Editing a minibinder against a Tamlana esterase

The starting design is a helical minibinder of 63 residues, modelled with its first two helices resting against an esterase from Tamlana. None of the binders here has been made or tested, so all structures and binding outcomes are computed predictions.

Target sequence: MNLLFKMSSLLLFVFCCTPNWSQGQTSESTYNIIDIYKATKQNYDSAKMITPLITEDIKYDENIVYKKTRQKKLELDVYSPSKKSKKLMPAVILVHGGGWLTGQKENQRVMAQHLALKGFVGISIAYSLSLEARYPASVFDVKDAIKWVRKNAKKYKINPNQIAVLGADSGGLLATLAGTTSHLKVFSTDDDISEKVQAVINIDGIVSLVHRNAPTENSMASIWLNGSRDKNEKSWMEASPLQYVGEQTPPVLFINGPNPEIHAGKSDMTTLLKIFQTYTETRTIPNAPPAFWLMDPWFDMTLDYSVNFLNKVFGRS

Starting binder sequence: SEKEKIVKKLVKSFKKDYKEYKEKNPNADKSKLKYNIVMILSILKGVVDEKTYEEFKKELESL

Computed backbone of the complex, before any changes:
Amino acid sequence: MNLLFKMSSLLLFVFCCTPNWSQGQTSESTYNIIDIYKATKQNYDSAKMITPLITEDIKYDENIVYKKTRQKKLELDVYSPSKKSKKLMPAVILVHGGGWLTGQKENQRVMAQHLALKGFVGISIAYSLSLEARYPASVFDVKDAIKWVRKNAKKYKINPNQIAVLGADSGGLLATLAGTTSHLKVFSTDDDISEKVQAVINIDGIVSLVHRNAPTENSMASIWLNGSRDKNEKSWMEASPLQYVGEQTPPVLFINGPNPEIHAGKSDMTTLLKIFQTYTETRTIPNAPPAFWLMDPWFDMTLDYSVNFLNKVFGRS
Amino acid sequence: SEKEKIVKKLVKSFKKDYKEYKEKNPNADKSKLKYNIVMILSILKGVVDEKTYEEFKKELESL
Repeated sequence: MNLLFKMSSLLLFVFCCTPNWSQGQTSESTYNIIDIYKATKQNYDSAKMITPLITEDIKYDENIVYKKTRQKKLELDVYSPSKKSKKLMPAVILVHGGGWLTGQKENQRVMAQHLALKGFVGISIAYSLSLEARYPASVFDVKDAIKWVRKNAKKYKINPNQIAVLGADSGGLLATLAGTTSHLKVFSTDDDISEKVQAVINIDGIVSLVHRNAPTENSMASIWLNGSRDKNEKSWMEASPLQYVGEQTPPVLFINGPNPEIHAGKSDMTTLLKIFQTYTETRTIPNAPPAFWLMDPWFDMTLDYSVNFLNKVFGRS
Repeated sequence: SEKEKIVKKLVKSFKKDYKEYKEKNPNADKSKLKYNIVMILSILKGVVDEKTYEEFKKELESL
């Protein structure tokens, strides 16, 4: 009894008191929620760290391989309401930021989990980073994730006609590009499964890399696109969602922080969407820090705008 | 390596951009600098050896 209790206490202590501070035990880069919060808190006293939800109300299906590349297995996490329902649910595919060079699916974990509490299936994806594979690899990775979700819709009780893509920063461009090209042959995959999406949420994402008001230099885009704008203008234009906006572009929500340089071409895009009578909203979060969607109180604002937009698009209340 | 060359060029570009930003905005809030340093260090972590990473970290955090 005492020896068994002592051994149990020691085992519990080892599990509870051995933090995962070994670099070999974490897959996360230093571009994560914790380190971004620490950097932000120093100049934004109102910033509060967001944390993963642990609740019986969410079903957790993490680290699912959706694609194998030459460099790695690309994974996604699925968060769904745990309550059984006969009603199919809309899905939201979340595409993380990090300038196409860094970041991980875990950066969007908290938002995906909160969407699950709101009756969505939240799906946070990894994609090829620039040093693993340059443009257009990540564009195809997002489209392959959309097809994976549609293929697995029955398993997760997803309505395959209610798929949204939400992206932040570099992921915002990728999500918007997936939405504006989903009815076109550009970036088409060789598969019978539809790449179609029914809504796009762009959080601080570029829509045009070549707009007259866009910066002519962008070091992270230059690495992603395998050359400066001057040398590779065709790729810079091809990667710009704005040029593909048309009659079949789905509804788009823009959630914009205060940096005007990244919003070049968004007024042109909303004008085009309105001409096509496509539902669009723009929400501005004033005085928000860099990466504002990764911490409170701006995380809650971003989530609320996203849920309200999706409820309107999908006819939910 | 080619990855290492690319990342070192990125750090050089970042320092140039920071110098220009500071000259234009002498009273500027450092939050954008600190955010960009987190991003750059994340990119360096998987590419350069530990000694080189720590040297860059010290240099960038002293900006």

The binder's helix 2 supplies most of the interface. At one end, its S31 lies against target N43 and Y44, and its K34 hydrogen bonds to target Q42. In the middle, binder Y35, V38 and M39 gather around target Y31. Farther along, binder S42 hydrogen bonds to target T30 and T102, and binder I43 rests on target L101 and T102. From helix 1, binder I6 and L10 cover target I223, while binder S13 hydrogen bonds to target S219.

Each trial edits the baseline, meaning the best design so far, and is compared with it. Edited positions always belong to the binder.

Q: Trial 1 makes L to F at position 10 and S to A at position 42. How does it fare?

A: It scores far below the baseline, and no reliable placement on the target emerges. Phenylalanine may be too bulky where leucine meets target I223, while alanine lacks the hydroxyl that can bond to target T102. Either edit could be responsible.

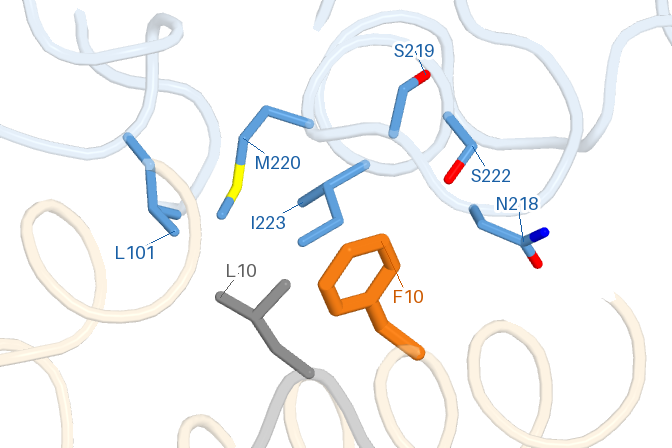
L to F at position 10, with the old side chain gray, the new one orange and target residues, including L101, M220 and I223, blue. Here and below, any dashes link polar atoms that lie close in one sampled model; the discussion ignores those that don't recur across predictions.

Q: What follows in trial 2 from I to F at position 43?

A: The variant is predicted to bind much more weakly. Isoleucine fits against the target loop residues L101 and T102, whereas phenylalanine leaves the binder's position uncertain. Both are hydrophobic, so size or shape is the likely problem.

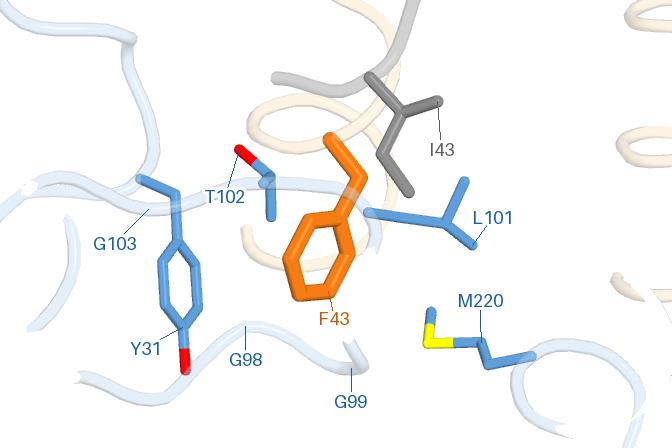
I to F at position 43, overlaid on the baseline near target Y31, L101 and T102.

Q: Trial 3 makes K to Y at position 34. What is the effect?

A: This edit is expected to enhance affinity greatly, and it enters the baseline. Lysine's hydrogen bond to target Q42 goes, but tyrosine lies against both Q42 and A39 of the target, and binder V38 gains contact with target D35. The broad ring probably covers this patch better than a slender lysine.

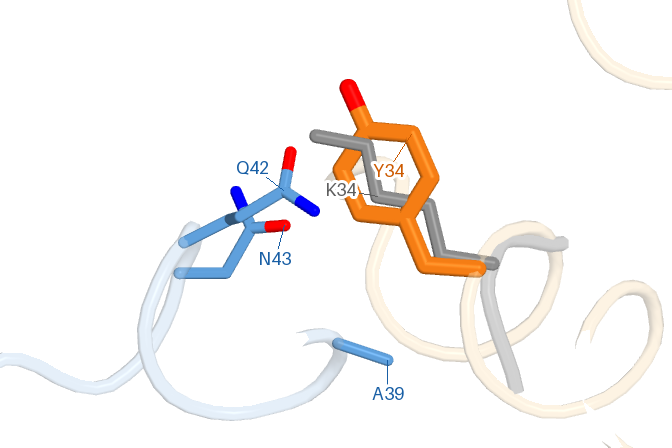
K to Y at position 34, beside target A39, Q42 and N43.

Q: How does trial 4 do, with L to S at position 10 and S to D at position 31?

A: The calculation strongly disfavors it and finds no dependable complex. Serine offers little hydrophobic cover for target I223, and aspartate brings a charge to where binder S31 touches target N43 and Y44. These possible costs cannot be separated.

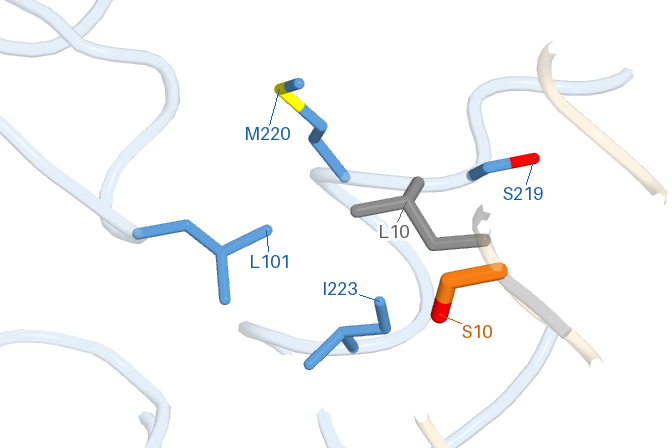
L to S at position 10, overlaid on the baseline near target M220 and I223.

Q: Trial 5 makes L to V at position 41, in helix 2. What happens?

A: The result is far inferior by the score, with no clear binding position. Binder L41 only grazes target T30, so its contacts do not explain this. It may instead support the binder's own fold.

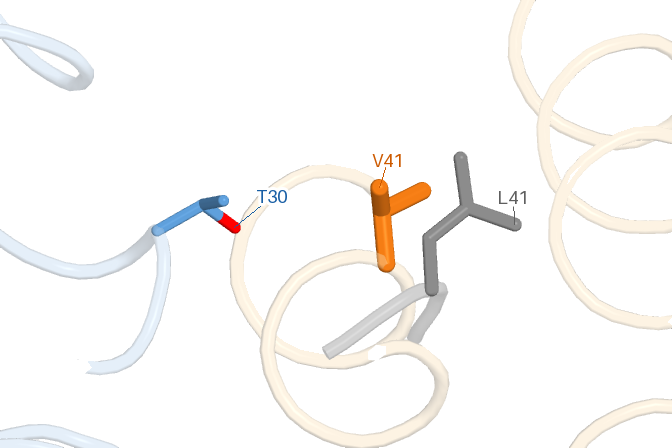
L to V at position 41, near target T30.

Q: What comes of trial 6, with L to E at position 41 and S to R at position 42?

A: The pair is expected to reduce affinity sharply, and the model cannot place the binder with confidence. Arginine may not fit serine's niche among target T30, Y31 and T102, while glutamate puts a charge at a formerly hydrophobic position. Either could matter.

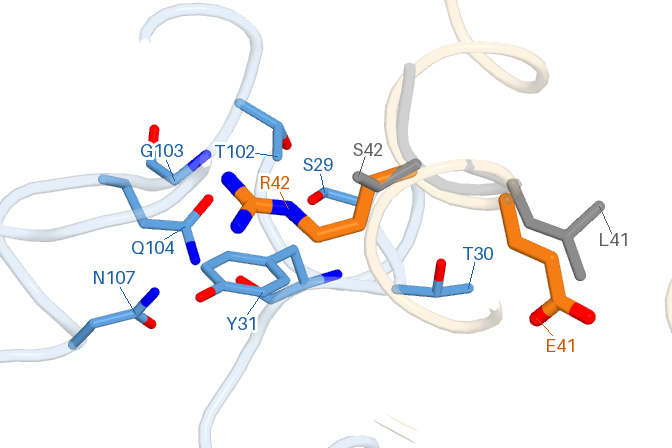
S to R at position 42 and L to E at position 41, overlaid on the baseline near target T30, Y31 and T102.

Q: Trial 7 makes V to A at position 38. How does it compare?

A: It scores about level with the baseline, which keeps valine. Alanine gives up contact with target Y31 and D35 but settles against target T30, and the backbone hydrogen bond to T30 persists. The exchange appears roughly even.

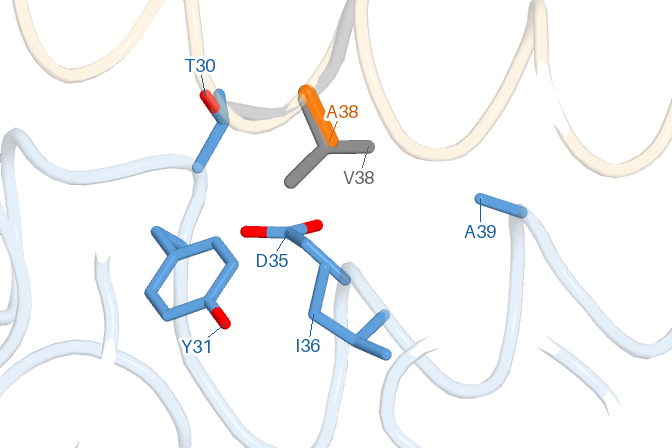
V to A at position 38, beside target T30, Y31 and D35.

Q: Trial 8 combines K to R at position 30 with S to T at position 42. What is predicted?

A: Binding is predicted to be much weaker, and its geometry is unresolved. Binder K30, in a loop, only brushes target N43, and arginine preserves its charge. Threonine's extra methyl could crowd target T30, Y31 or T102, though that edit is not isolated.

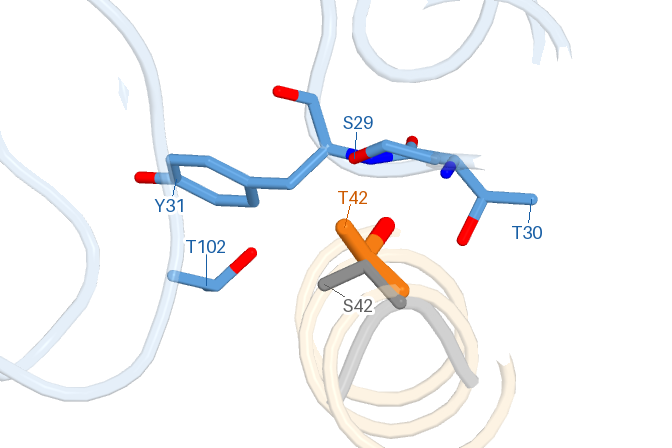
S to T at position 42, overlaid on the baseline near target T30, Y31 and T102.

Q: How does trial 9 turn out, with K to L at position 16 and L to F at position 41?

A: It scores far below the baseline and yields no trustworthy complex. Binder K16 and L41 make only glancing contact with target E217 and T30, respectively, so the interface offers little explanation.

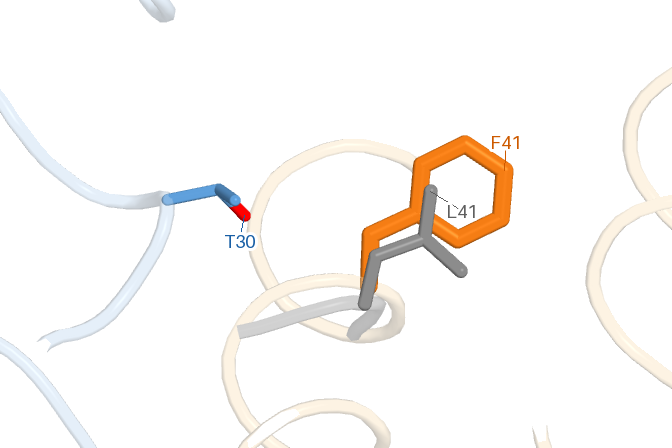
L to F at position 41, near target T30.

Q: Trial 10 makes S to A at position 31 and Y to R at position 34. What results?

A: The calculation favors the pair, and both edits join the baseline. Arginine keeps tyrosine's contacts with target A39 and Q42 and adds hydrogen bonds to target Q42 and N43. Alanine still lies against target N43 and Y44, without the backbone hydrogen bond serine makes to N43. Arginine's long stem and polar tip seem suited to this patch, and alanine may steady the helix, but neither can claim the gain alone.

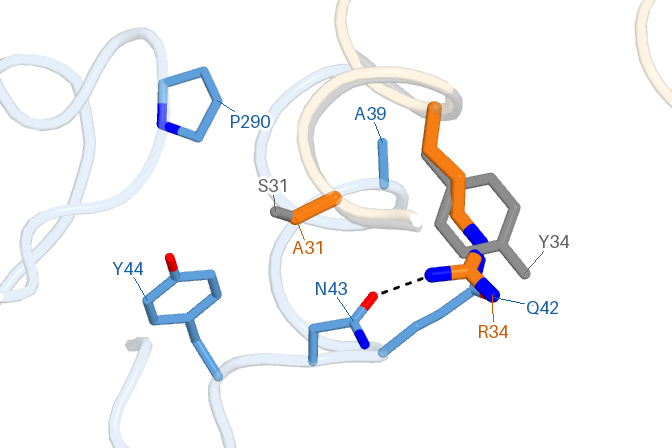
Y to R at position 34 and S to A at position 31, beside target A39, Q42, N43 and Y44.

Q: What does trial 11 give, with V to A at position 11 and D to N at position 17?

A: Predicted affinity is essentially unchanged, and the baseline stays. Asparagine removes a negative charge near target E217, but neither new residue holds a lasting target contact. Any relief may be offset as binder D29 loses touch with target N43, and binder V38 with target D35.

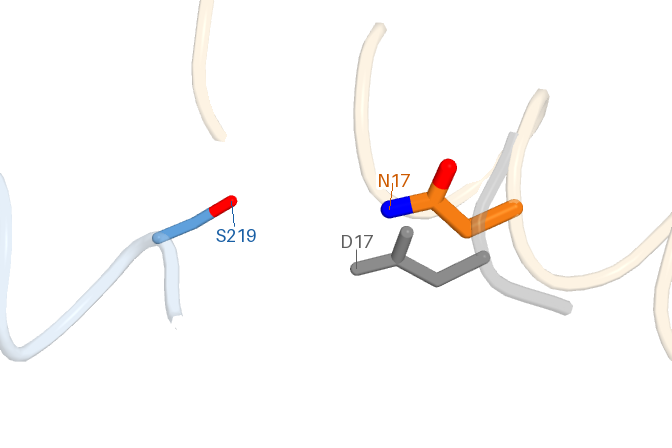
D to N at position 17, near target S219.

Q: Trial 12 pairs V to A at position 11 with V to L at position 48. How does it fare?

A: It is far inferior by the score. Neither position consistently touches the target before or after, and the contacts lost elsewhere match those in trial 11, so contacts do not explain the drop. That comparison casts suspicion on the loop edit at position 48, without isolating it.

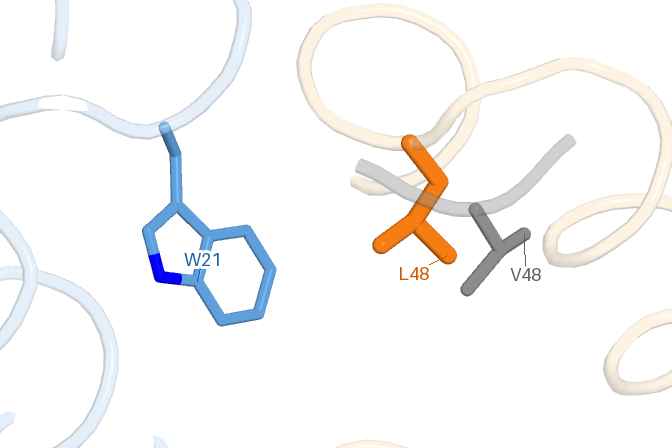
V to L at position 48, with the baseline binder overlaid on the variant, near target W21.

Q: What happens in trial 13, with S to A at position 13 and K to M at position 45?

A: The edits are expected to reduce affinity greatly, and no convincing complex appears. In the baseline, binder S13 just skims target S219, as binder K45 does target T30. Both edits remove polar groups, but such faint contacts leave the cause unclear.

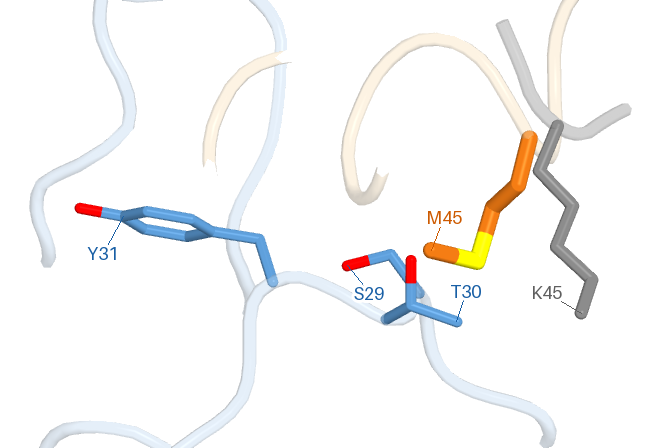
K to M at position 45, overlaid on the baseline near target S29, T30 and Y31.

Q: Trial 14 makes D to A at position 17 and S to N at position 42. What is the outcome?

A: It scores far below the baseline, and the binder sits differently. Alanine removes the like charge near target E217. Asparagine loses serine's hydrogen bond to target T102 and only brushes target Y31, I36 and A39. It may be too large for the original niche, although either edit could contribute.

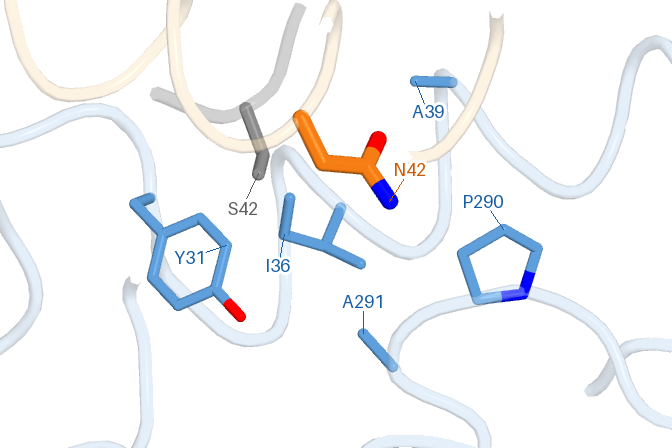
S to N at position 42, with the baseline binder overlaid on the variant, near target Y31, I36 and A39.

Q: How does trial 15 compare, with R to K at position 34 and I to M at position 43?

A: The calculation heavily disfavors it and leaves the placement in doubt. Lysine may not reproduce arginine's bonds to target Q42 and N43, and flexible methionine may fit target L101 and T102 less snugly than isoleucine.

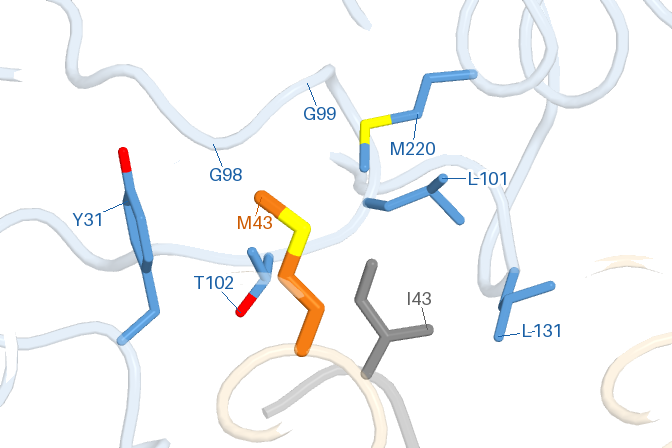
I to M at position 43, overlaid on the baseline near target L101, T102 and M220.

Q: What does trial 16 show for Y to H at position 21?

A: The calculation neither favors nor disfavors it appreciably, and the baseline keeps tyrosine. Neither side chain at this helix 1 position stays in touch with the target, which probably explains why the swap matters so little.

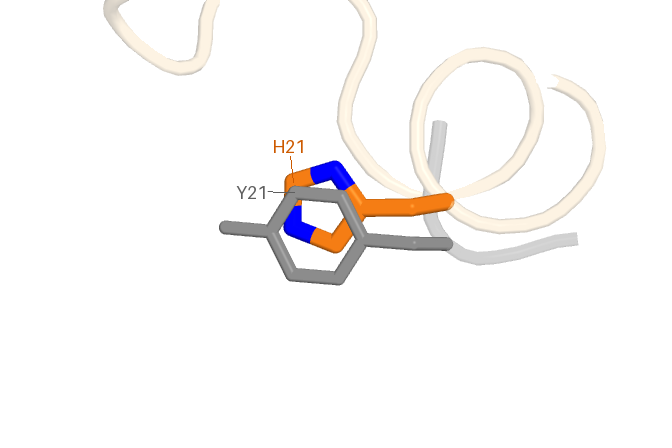
Y to H at position 21, with no target residue near enough to be drawn.

Q: Trial 17 makes A to Q at position 31 and S to T at position 42. What follows?

A: The variant is predicted to bind far more weakly, with no reliable orientation. Both edits enlarge small interface residues, one facing target N43 and Y44, the other target T30, Y31 and T102. Crowding at either site is plausible.

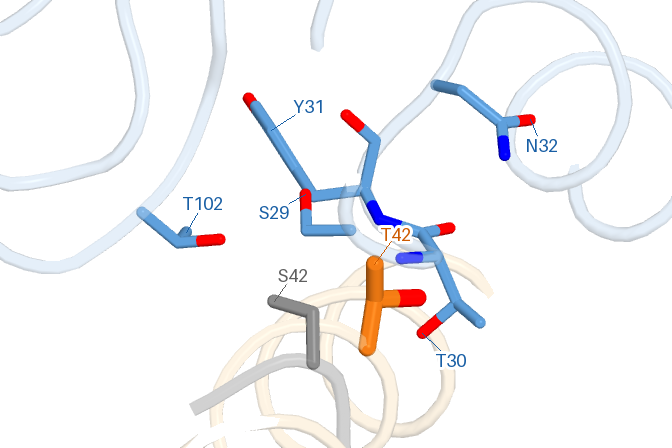
S to T at position 42, overlaid on the baseline near target T30, Y31, N32 and T102.

The best design overall comes from trial 10. It differs from the start by S to A at position 31 and K to R at position 34, the latter reached by way of tyrosine. It scores far above the starting design, and its interface is predicted with confidence.

Final binder sequence: SEKEKIVKKLVKSFKKDYKEYKEKNPNADKAKLRYNIVMILSILKGVVDEKTYEEFKKELESL

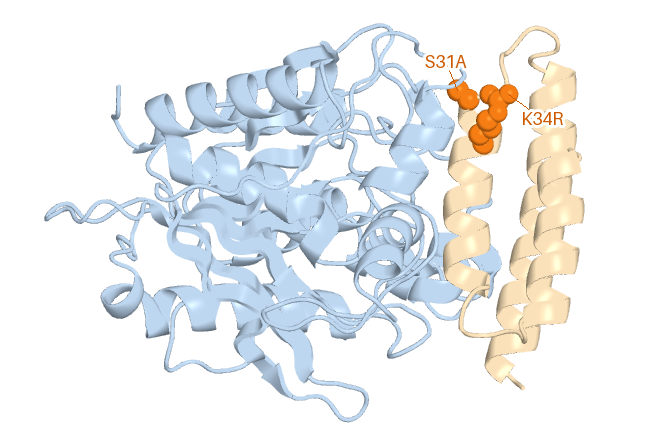
The whole final complex, with the target pale blue, the binder pale orange and the changed binder side chains, A31 and R34, as orange spheres.

Against this target, the predictions favor an interface carried by binder helix 2. Position 34 does best with a large side chain that covers both target A39 and Q42. Tyrosine there gives the one gain traceable to a single edit, while arginine, which also hydrogen bonds to target Q42 and N43, scores higher still when paired with a small alanine at position 31. Binder Y35 and M39, never edited, supply aromatic and hydrophobic contact with target Y31, and position 38 accepts valine or alanine. The calculation prefers a small serine at position 42, bonded to target T102, and isoleucine at position 43, against target L101 and T102. On helix 1, aliphatic I6 and L10 cover target I223, with binder K3 and I6 also reaching target L131.

The predictions argue against phenylalanine at position 43 and valine at position 41, each costly on its own. They also discourage replacing binder L10 or S42, or putting aspartate or glutamine at position 31, although those edits come only in pairs. Finally, they caution against assuming that a position with little target contact is free to change: binder Y21 tolerates histidine, but every variant that replaces binder L41 scores far below its baseline.